User: How does this antibody Fv sit on its target, a bacterial protein containing the NgoFVII restriction endonuclease C-terminal B3-like DNA-binding domain?

Target: MAELTLLTANGRMHSTGGLNWGSNALNHTRPYDSYIPIHIGFIRANPGLIDRKPPVQRILYFHWDDGTVMEVLFEGDGPDGYPKQIASAHHKDILGKYLRNRLGLPLNRRIEMADLISYGRTTVTIERIDALNYNVDFSV

Starting design: VH: QVQLQQSGAELMKPGASVKISCKSTGYTFTNDVVEWIKQRPGHGLEWIGEIIPALNETNYNEKFKGKATFTADTSSNTAYMQLSSLTFEDSAVYYCARIEENDYDDDSYYWGQGTSVTVSS VL: DIVMTQSPSSLSASLGGRVTITCKASQDIHKLLGWYQHRPGKGPRLLIHYADSLQPGIPSRFSGGGSGRDYSFNISNLEPEDIATYYCLQEALGYTFGGGTKLEIK

The predicted pose of the binder on its target:
Amino acid sequence: MAELTLLTANGRMHSTGGLNWGSNALNHTRPYDSYIPIHIGFIRANPGLIDRKPPVQRILYFHWDDGTVMEVLFEGDGPDGYPKQIASAHHKDILGKYLRNRLGLPLNRRIEMADLISYGRTTVTIERIDALNYNVDFSV
Amino acid sequence: QVQLQQSGAELMKPGASVKISCKSTGYTFTNDVVEWIKQRPGHGLEWIGEIIPALNETNYNEKFKGKATFTADTSSNTAYMQLSSLTFEDSAVYYCARIEENDYDDDSYYWGQGTSVTVSS
Amino acid sequence: DIVMTQSPSSLSASLGGRVTITCKASQDIHKLLGWYQHRPGKGPRLLIHYADSLQPGIPSRFSGGGSGRDYSFNISNLEPEDIATYYCLQEALGYTFGGGTKLEIK
Repeated sequence: MAELTLLTANGRMHSTGGLNWGSNALNHTRPYDSYIPIHIGFIRANPGLIDRKPPVQRILYFHWDDGTVMEVLFEGDGPDGYPKQIASAHHKDILGKYLRNRLGLPLNRRIEMADLISYGRTTVTIERIDALNYNVDFSV
Repeated sequence: QVQLQQSGAELMKPGASVKISCKSTGYTFTNDVVEWIKQRPGHGLEWIGEIIPALNETNYNEKFKGKATFTADTSSNTAYMQLSSLTFEDSAVYYCARIEENDYDDDSYYWGQGTSVTVSS
Repeated sequence: DIVMTQSPSSLSASLGGRVTITCKASQDIHKLLGWYQHRPGKGPRLLIHYADSLQPGIPSRFSGGGSGRDYSFNISNLEPEDIATYYCLQEALGYTFGGGTKLEIK
């Protein structure tokens, strides 16, 4: 089990990335588009938890603590063939809407650090079940 | 190497306003946050607030609401802070920092050299 | 508002020595804390982010730790260029600096 941050590697709320990816229309995003970053430090600290990207992109499954099953992609180009972010498959705002609902927030506004602190955590707990499936806990 | 240049020292009278610039030269920021910090002699450092230039979004320390106003000109890669209704307590060195966000590695931090503002009658 | 209590306010130590500086937050800040060095005539310099992670290019003789409300910062093998004022900064709810610790080499 490992703690995967929702923040930048330096522990900051993203200005126009992460949970706020959809906040900047110049990124060619929809409102609520979001991703969870996969920092190089997380990959290094957790060998075998995140695979290198396969030749054909693969849908993976997040089994959330509230019983939600979400299709996700490990995407983006990190070093050594690793992905750099996790986004919901099919539509990137699925993850963003889901997390906003868990936080009790209105849609279409920026998420602030205070929202995560008030909720009680800035991370998710992630555990690999098998090649395609992960348990993910966002409970407090 | 310092990549941020702040405007020069200012000697001001009480009640005036001053505008401090923070210009990046040799590097263009596109997705950054600009932070402003006050260093008053004998009082350490205080965070004044920040601006996200791409969004024109600001966040002020409550203590500085109504005192500081942030703007940015992305075409000139310059951020500004205006201090209004100056008092002796506004005498300080003011720093800007620009933080370039990185999704994979650590964020990059760039600091200005500071701008001294002296308020005296 | 989160209050940061930094101790001590000043320190005197010998070259090659070791110093410890602490910061206590008024509430849990979830390791959202940085350590800054401020030398006269220069801008502040971030040394450590997220309580214990060194910035790129910062020597390993600087270290940090802690969680919850209680955080520490250490400099080992002190060098003359370490003469500065050191600050913690909480980043959980707004931004609050500690009062600072002025380090002198005797």

Advisor: All structures and outcomes here are computed, not measured. Binder residues carry HC (heavy chain) or LC (light chain), unprefixed residues are the target's, and numbering is sequential along each chain.

Target R12 forms salt bridges with HC E35 and HC E50, hydrogen-bonds to LC Y95 and rests against HC I99. In CDR-H3, HC E101 meets H14 and S15, HC D103 reaches Y35, and HC Y104 lies against I40, G78, P79 and K84. The light chain covers N10 and the helix bearing I117.

User: What do HC Y104K and LC H30N do?

Advisor: The pair greatly underperforms the start in silico. No reliable pose emerges, so the new contacts are unknown. Both changes remove rings, one beside P79 and one against I117, which may cost packing. The start remains the template, meaning the best design so far.

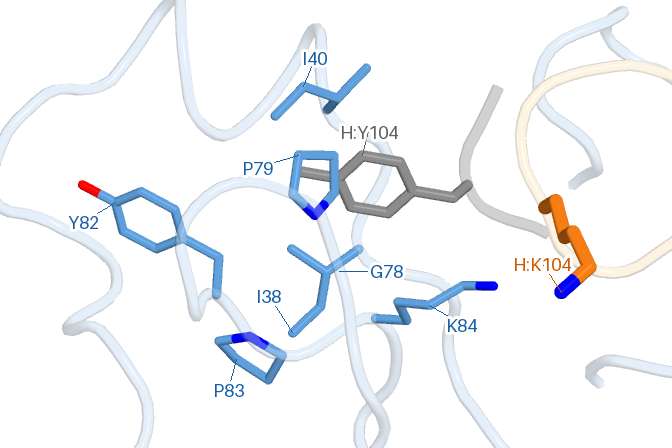
HC Y104K near target I40, P79 and K84, with the old side chain gray, the new orange and target residues blue. These views use one predicted model apiece and draw its polar contacts as dashes; the text counts only contacts that most of the models share.

User: And HC Y109G with LC L93K?

Advisor: This is a far poorer predicted binder, with no dependable pose. HC Y109 only grazes N10 and R12, whereas LC L93 covers A114 and I117, a nonpolar patch that probably suits lysine badly. Either change could be responsible.

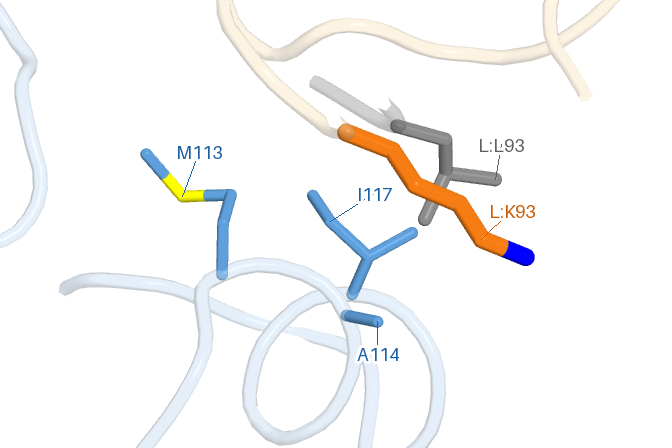
LC L93K, overlaid on the earlier pose, near target M113, A114 and I117.

User: What about LC Y50F?

Advisor: It underperforms badly in silico and cannot be placed reliably. Only a hydroxyl is removed, from a residue that just brushes N10 and G11, so the contacts do not explain the drop.

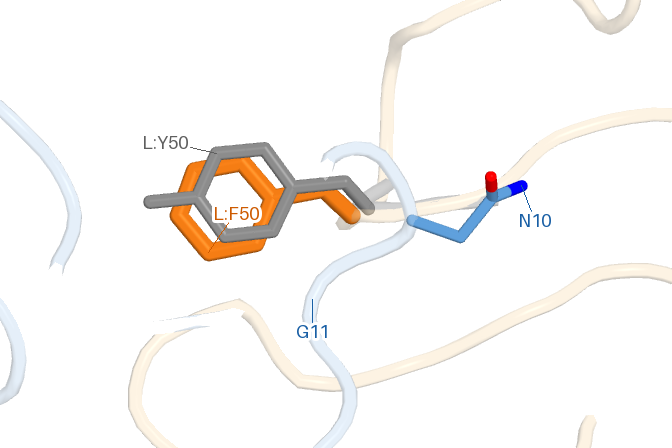
LC Y50F beside target N10 and G11.

User: How does HC Y104F fare with LC H30R, LC E91I and LC Y95E?

Advisor: The combination outperforms the start in silico and becomes the template. LC E95 turns a hydrogen bond to R12 into a salt bridge, and LC I91 packs against that arginine, which the old glutamate hardly reached. LC R30 keeps the I117 contact and bonds to the G120 backbone. HC F104 retains G78, P79 and K84 but loses I40.

Elsewhere, HC E57 pairs with R110 and HC Y109 bonds to R12, while the links from HC E50 to R12 and LC Q55 to N10 disappear. A better fit around R12 may contribute, but no change is isolated.

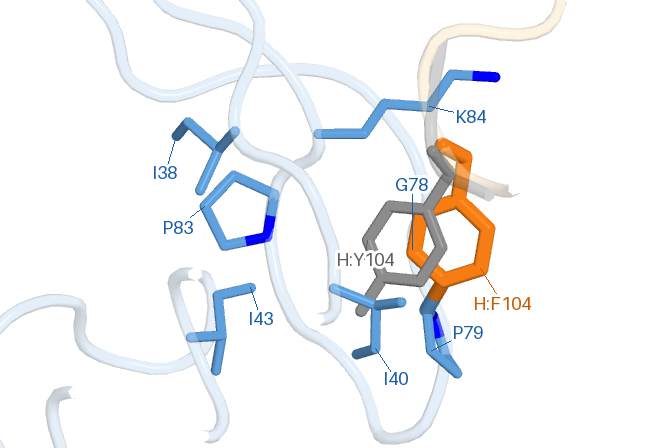
HC Y104F near target I40, G78, P79 and K84.

User: What happens with HC I99Y, HC D103Y, LC Q55L and LC I91D?

Advisor: They give a much poorer predicted binder, without a trustworthy pose. Both isoleucines against R12 are replaced, as is the aspartate bonding to H14 and Y35. Those losses plausibly matter more than LC Q55's faint contact with N10.

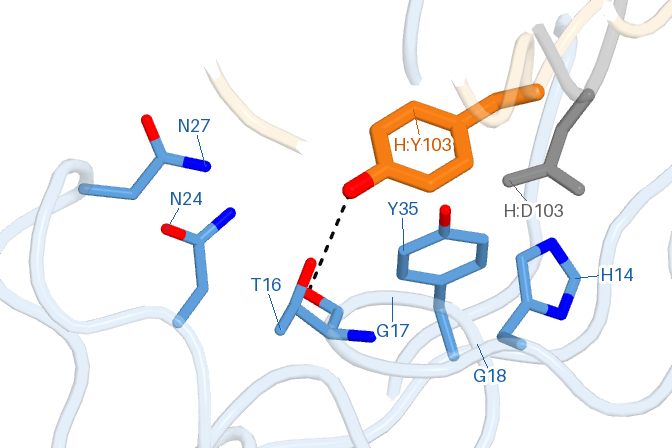
HC D103Y near target H14, N24 and Y35.

User: And HC V34I alone?

Advisor: In silico, it underperforms by a wide margin. Neither side chain holds a steady target contact, though HC L55 loses touch with N24. An indirect shift of the loops is possible, but the contacts explain little.

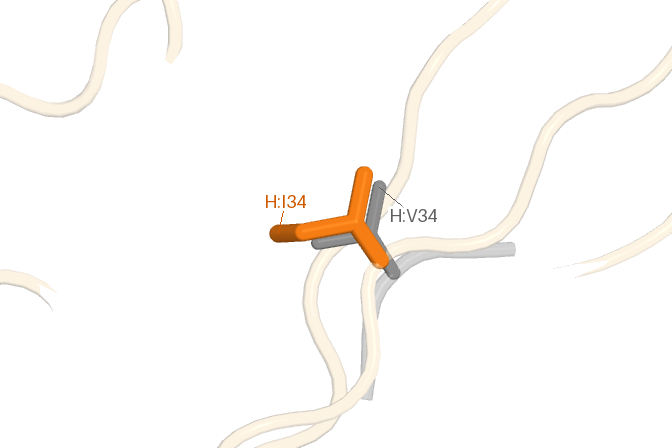
HC V34I, with no target residue close enough to draw.

User: What of HC E101M, HC D103G, LC Y50R and LC I91D?

Advisor: This trial greatly underperforms in silico, leaving no reliable pose. It removes side chains that hydrogen-bond to S15, H14 and Y35, replaces an isoleucine against R12 and adds charge near N10. Their effects cannot be separated.

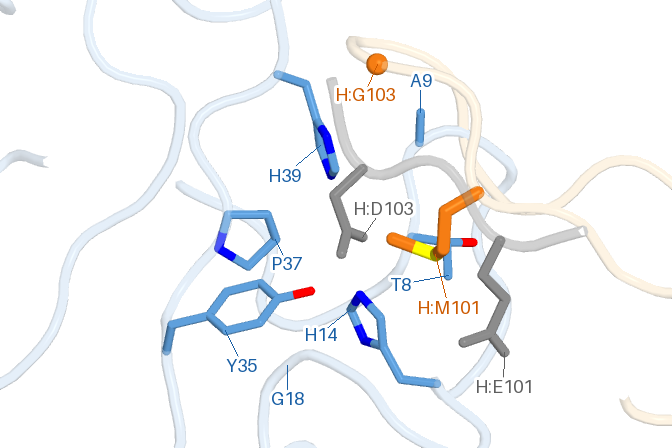
HC E101M and HC D103G, overlaid on the earlier pose, near target H14, Y35 and H39.

User: How about HC N31R with HC N102K?

Advisor: The result is a better predicted binder, and both changes carry forward. HC R31 trades the asparagine's hydrogen bonds to T16, N24 and N27 for bonding to Y35. HC position 102 has no steady contact before or after. HC D103 gains a salt bridge to K84, and LC Q55 replaces LC H49 in bonding to N10, so the benefit may be partly indirect.

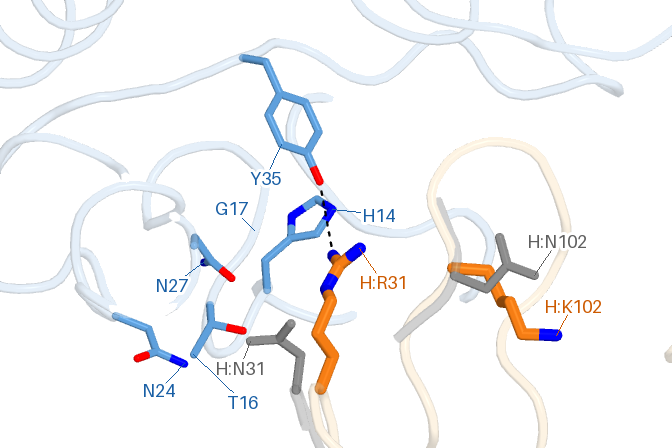
HC N31R and HC N102K near target T16, N24, N27 and Y35.

User: What does HC I99T do?

Advisor: It markedly underperforms the template in silico. Isoleucine rests against R12, while threonine makes no lasting contact. Light-chain contacts also rearrange, with LC L93 leaving A114 and I117. The smaller, polar side chain probably cannot support the arginine.

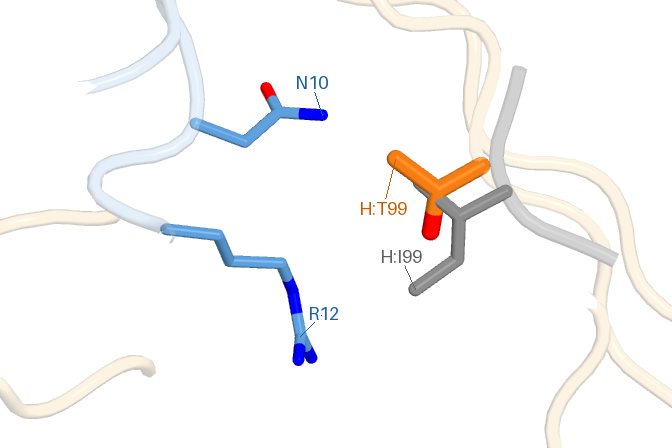
HC I99T near target N10 and R12.

User: And HC L55T with HC I99V?

Advisor: Together they make a far poorer predicted binder. HC L55 spans T16, S23, N24 and R110, but threonine only grazes T16. HC V99 scarcely reaches R12. Both side chains seem too short, though their shares of the loss are unknown.

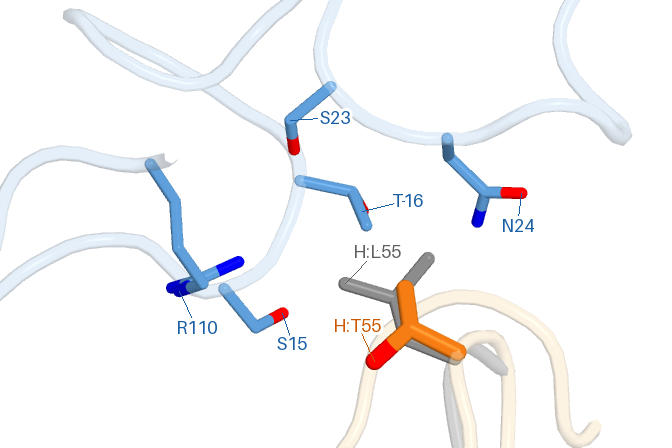
HC L55T near target T16, S23, N24 and R110.

User: What about HC D103S, HC D105Y, LC H49W and LC Q55G?

Advisor: The set underperforms in silico. Packing grows, with HC Y105 settling against I40 and P79 and LC W49 adding A9 to its N10 contact. However, HC S103 loses the Y35 hydrogen bond and K84 salt bridge, bonding to the K84 backbone instead, and LC G55 loses N10. The extra packing apparently does not repay those polar losses.

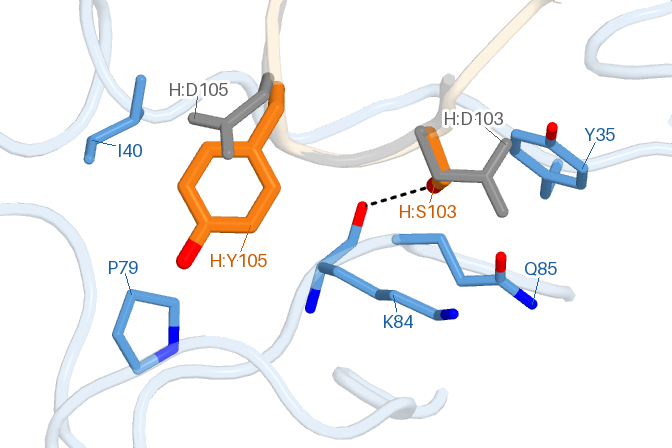
HC D103S and HC D105Y near target Y35, I40, P79 and K84.

User: How do HC L55F and LC L93K fare?

Advisor: They underperform heavily in silico, and the pose is uncertain. Phenylalanine may crowd the leucine's place by T16 and R110, while lysine again brings charge to A114 and I117. Neither is tested alone.

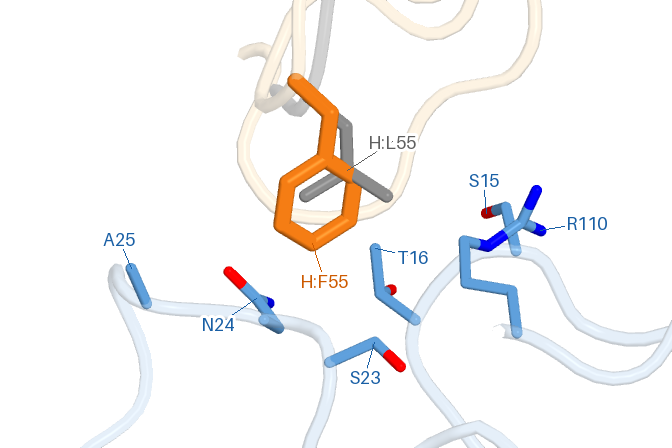
HC L55F near target T16, S23, N24 and R110.

User: And HC E101L?

Advisor: It outperforms the template in silico and is kept. Leucine gives up glutamate's hydrogen bonds to S15, still touches H14 and S15, and adds T8 and R12. LC I91 gains G11, while HC D103 loses its K84 salt bridge. The site seems to value a well-fitted nonpolar side chain above those hydrogen bonds.

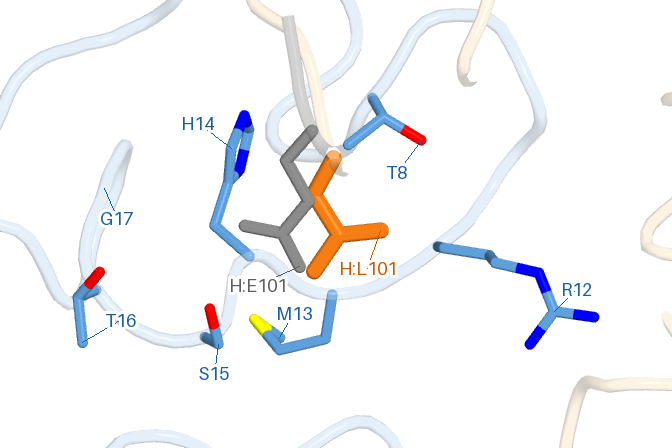
HC E101L among target T8, R12, H14 and S15.

User: What do HC T28P, HC A54V, HC D106P and LC G94Q do?

Advisor: They yield a better predicted binder, which becomes the template. Contacts do not explain this: before and after, HC position 54 grazes T16, HC position 106 grazes A9 and N10, and the others make no steady contact. The prolines might stiffen their loops, but that is conjecture.

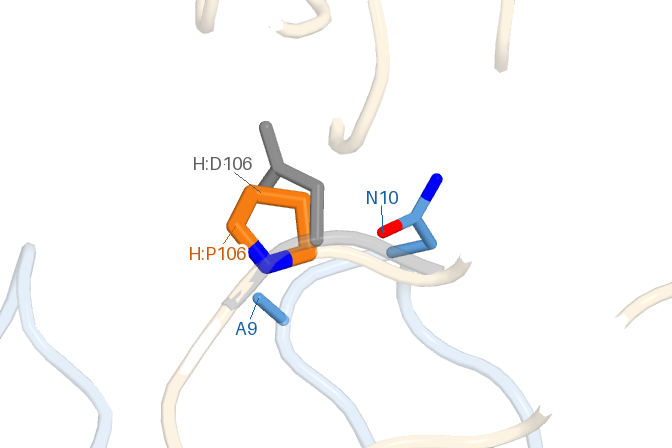
HC D106P beside target A9 and N10.

User: What about HC L101F?

Advisor: It is a much poorer predicted binder, with no dependable pose. Leucine fits among T8, R12, H14 and S15, where a rigid ring is probably too bulky.

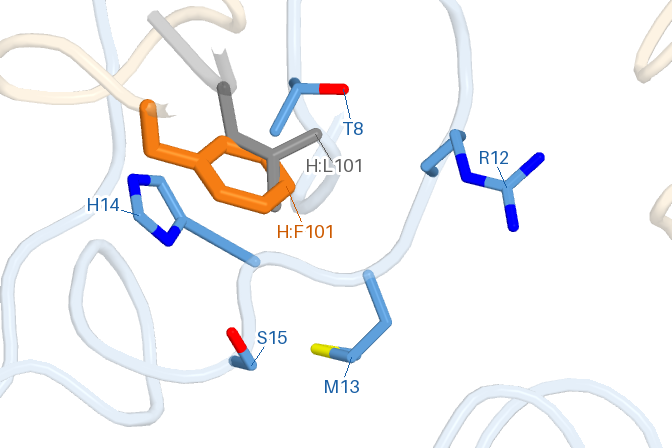
HC L101F near target T8, R12, H14 and S15.

User: Which design comes out best overall?

Advisor: The template retaining HC L101 does, far outperforming the start in silico. Its HC changes are T28P, N31R, A54V, E101L, N102K, Y104F and D106P, and its LC changes are H30R, E91I, G94Q and Y95E.

Final design: VH: QVQLQQSGAELMKPGASVKISCKSTGYPFTRDVVEWIKQRPGHGLEWIGEIIPVLNETNYNEKFKGKATFTADTSSNTAYMQLSSLTFEDSAVYYCARIELKDFDPDSYYWGQGTSVTVSS VL: DIVMTQSPSSLSASLGGRVTITCKASQDIRKLLGWYQHRPGKGPRLLIHYADSLQPGIPSRFSGGGSGRDYSFNISNLEPEDIATYYCLQIALQETFGGGTKLEIK

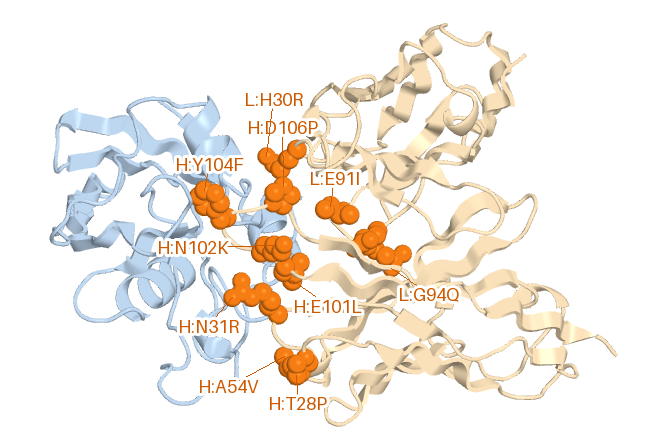
The final complex, with the target pale blue, the binder pale orange and side chains differing from the start as orange spheres.

User: What does this target want from a binder?

Advisor: The predictions favor surrounding R12 with both charge and packing: acids at HC E35 and LC E95, a hydrogen bond from HC Y109, and aliphatic side chains at HC I99, HC L101 and LC I91. Single changes support HC I99 and HC L101 most directly.

With less certainty, they favor HC D103 bonding to H14 and Y35, an aromatic ring at HC position 104 by I40 and P79, and leucines at HC position 55 by T16 and LC position 93 by A114 and I117. In the confidently modelled final interface, HC D107 also bonds to T8 and N10, HC E57 to R110, and LC R30 to the G120 backbone.

They disfavor shrinking HC I99 or putting phenylalanine at HC position 101. LC L93K and LC I91D appear only in losing combinations. Even HC V34I and LC Y50F are costly in silico, so sparse target contact does not make a position safe to change.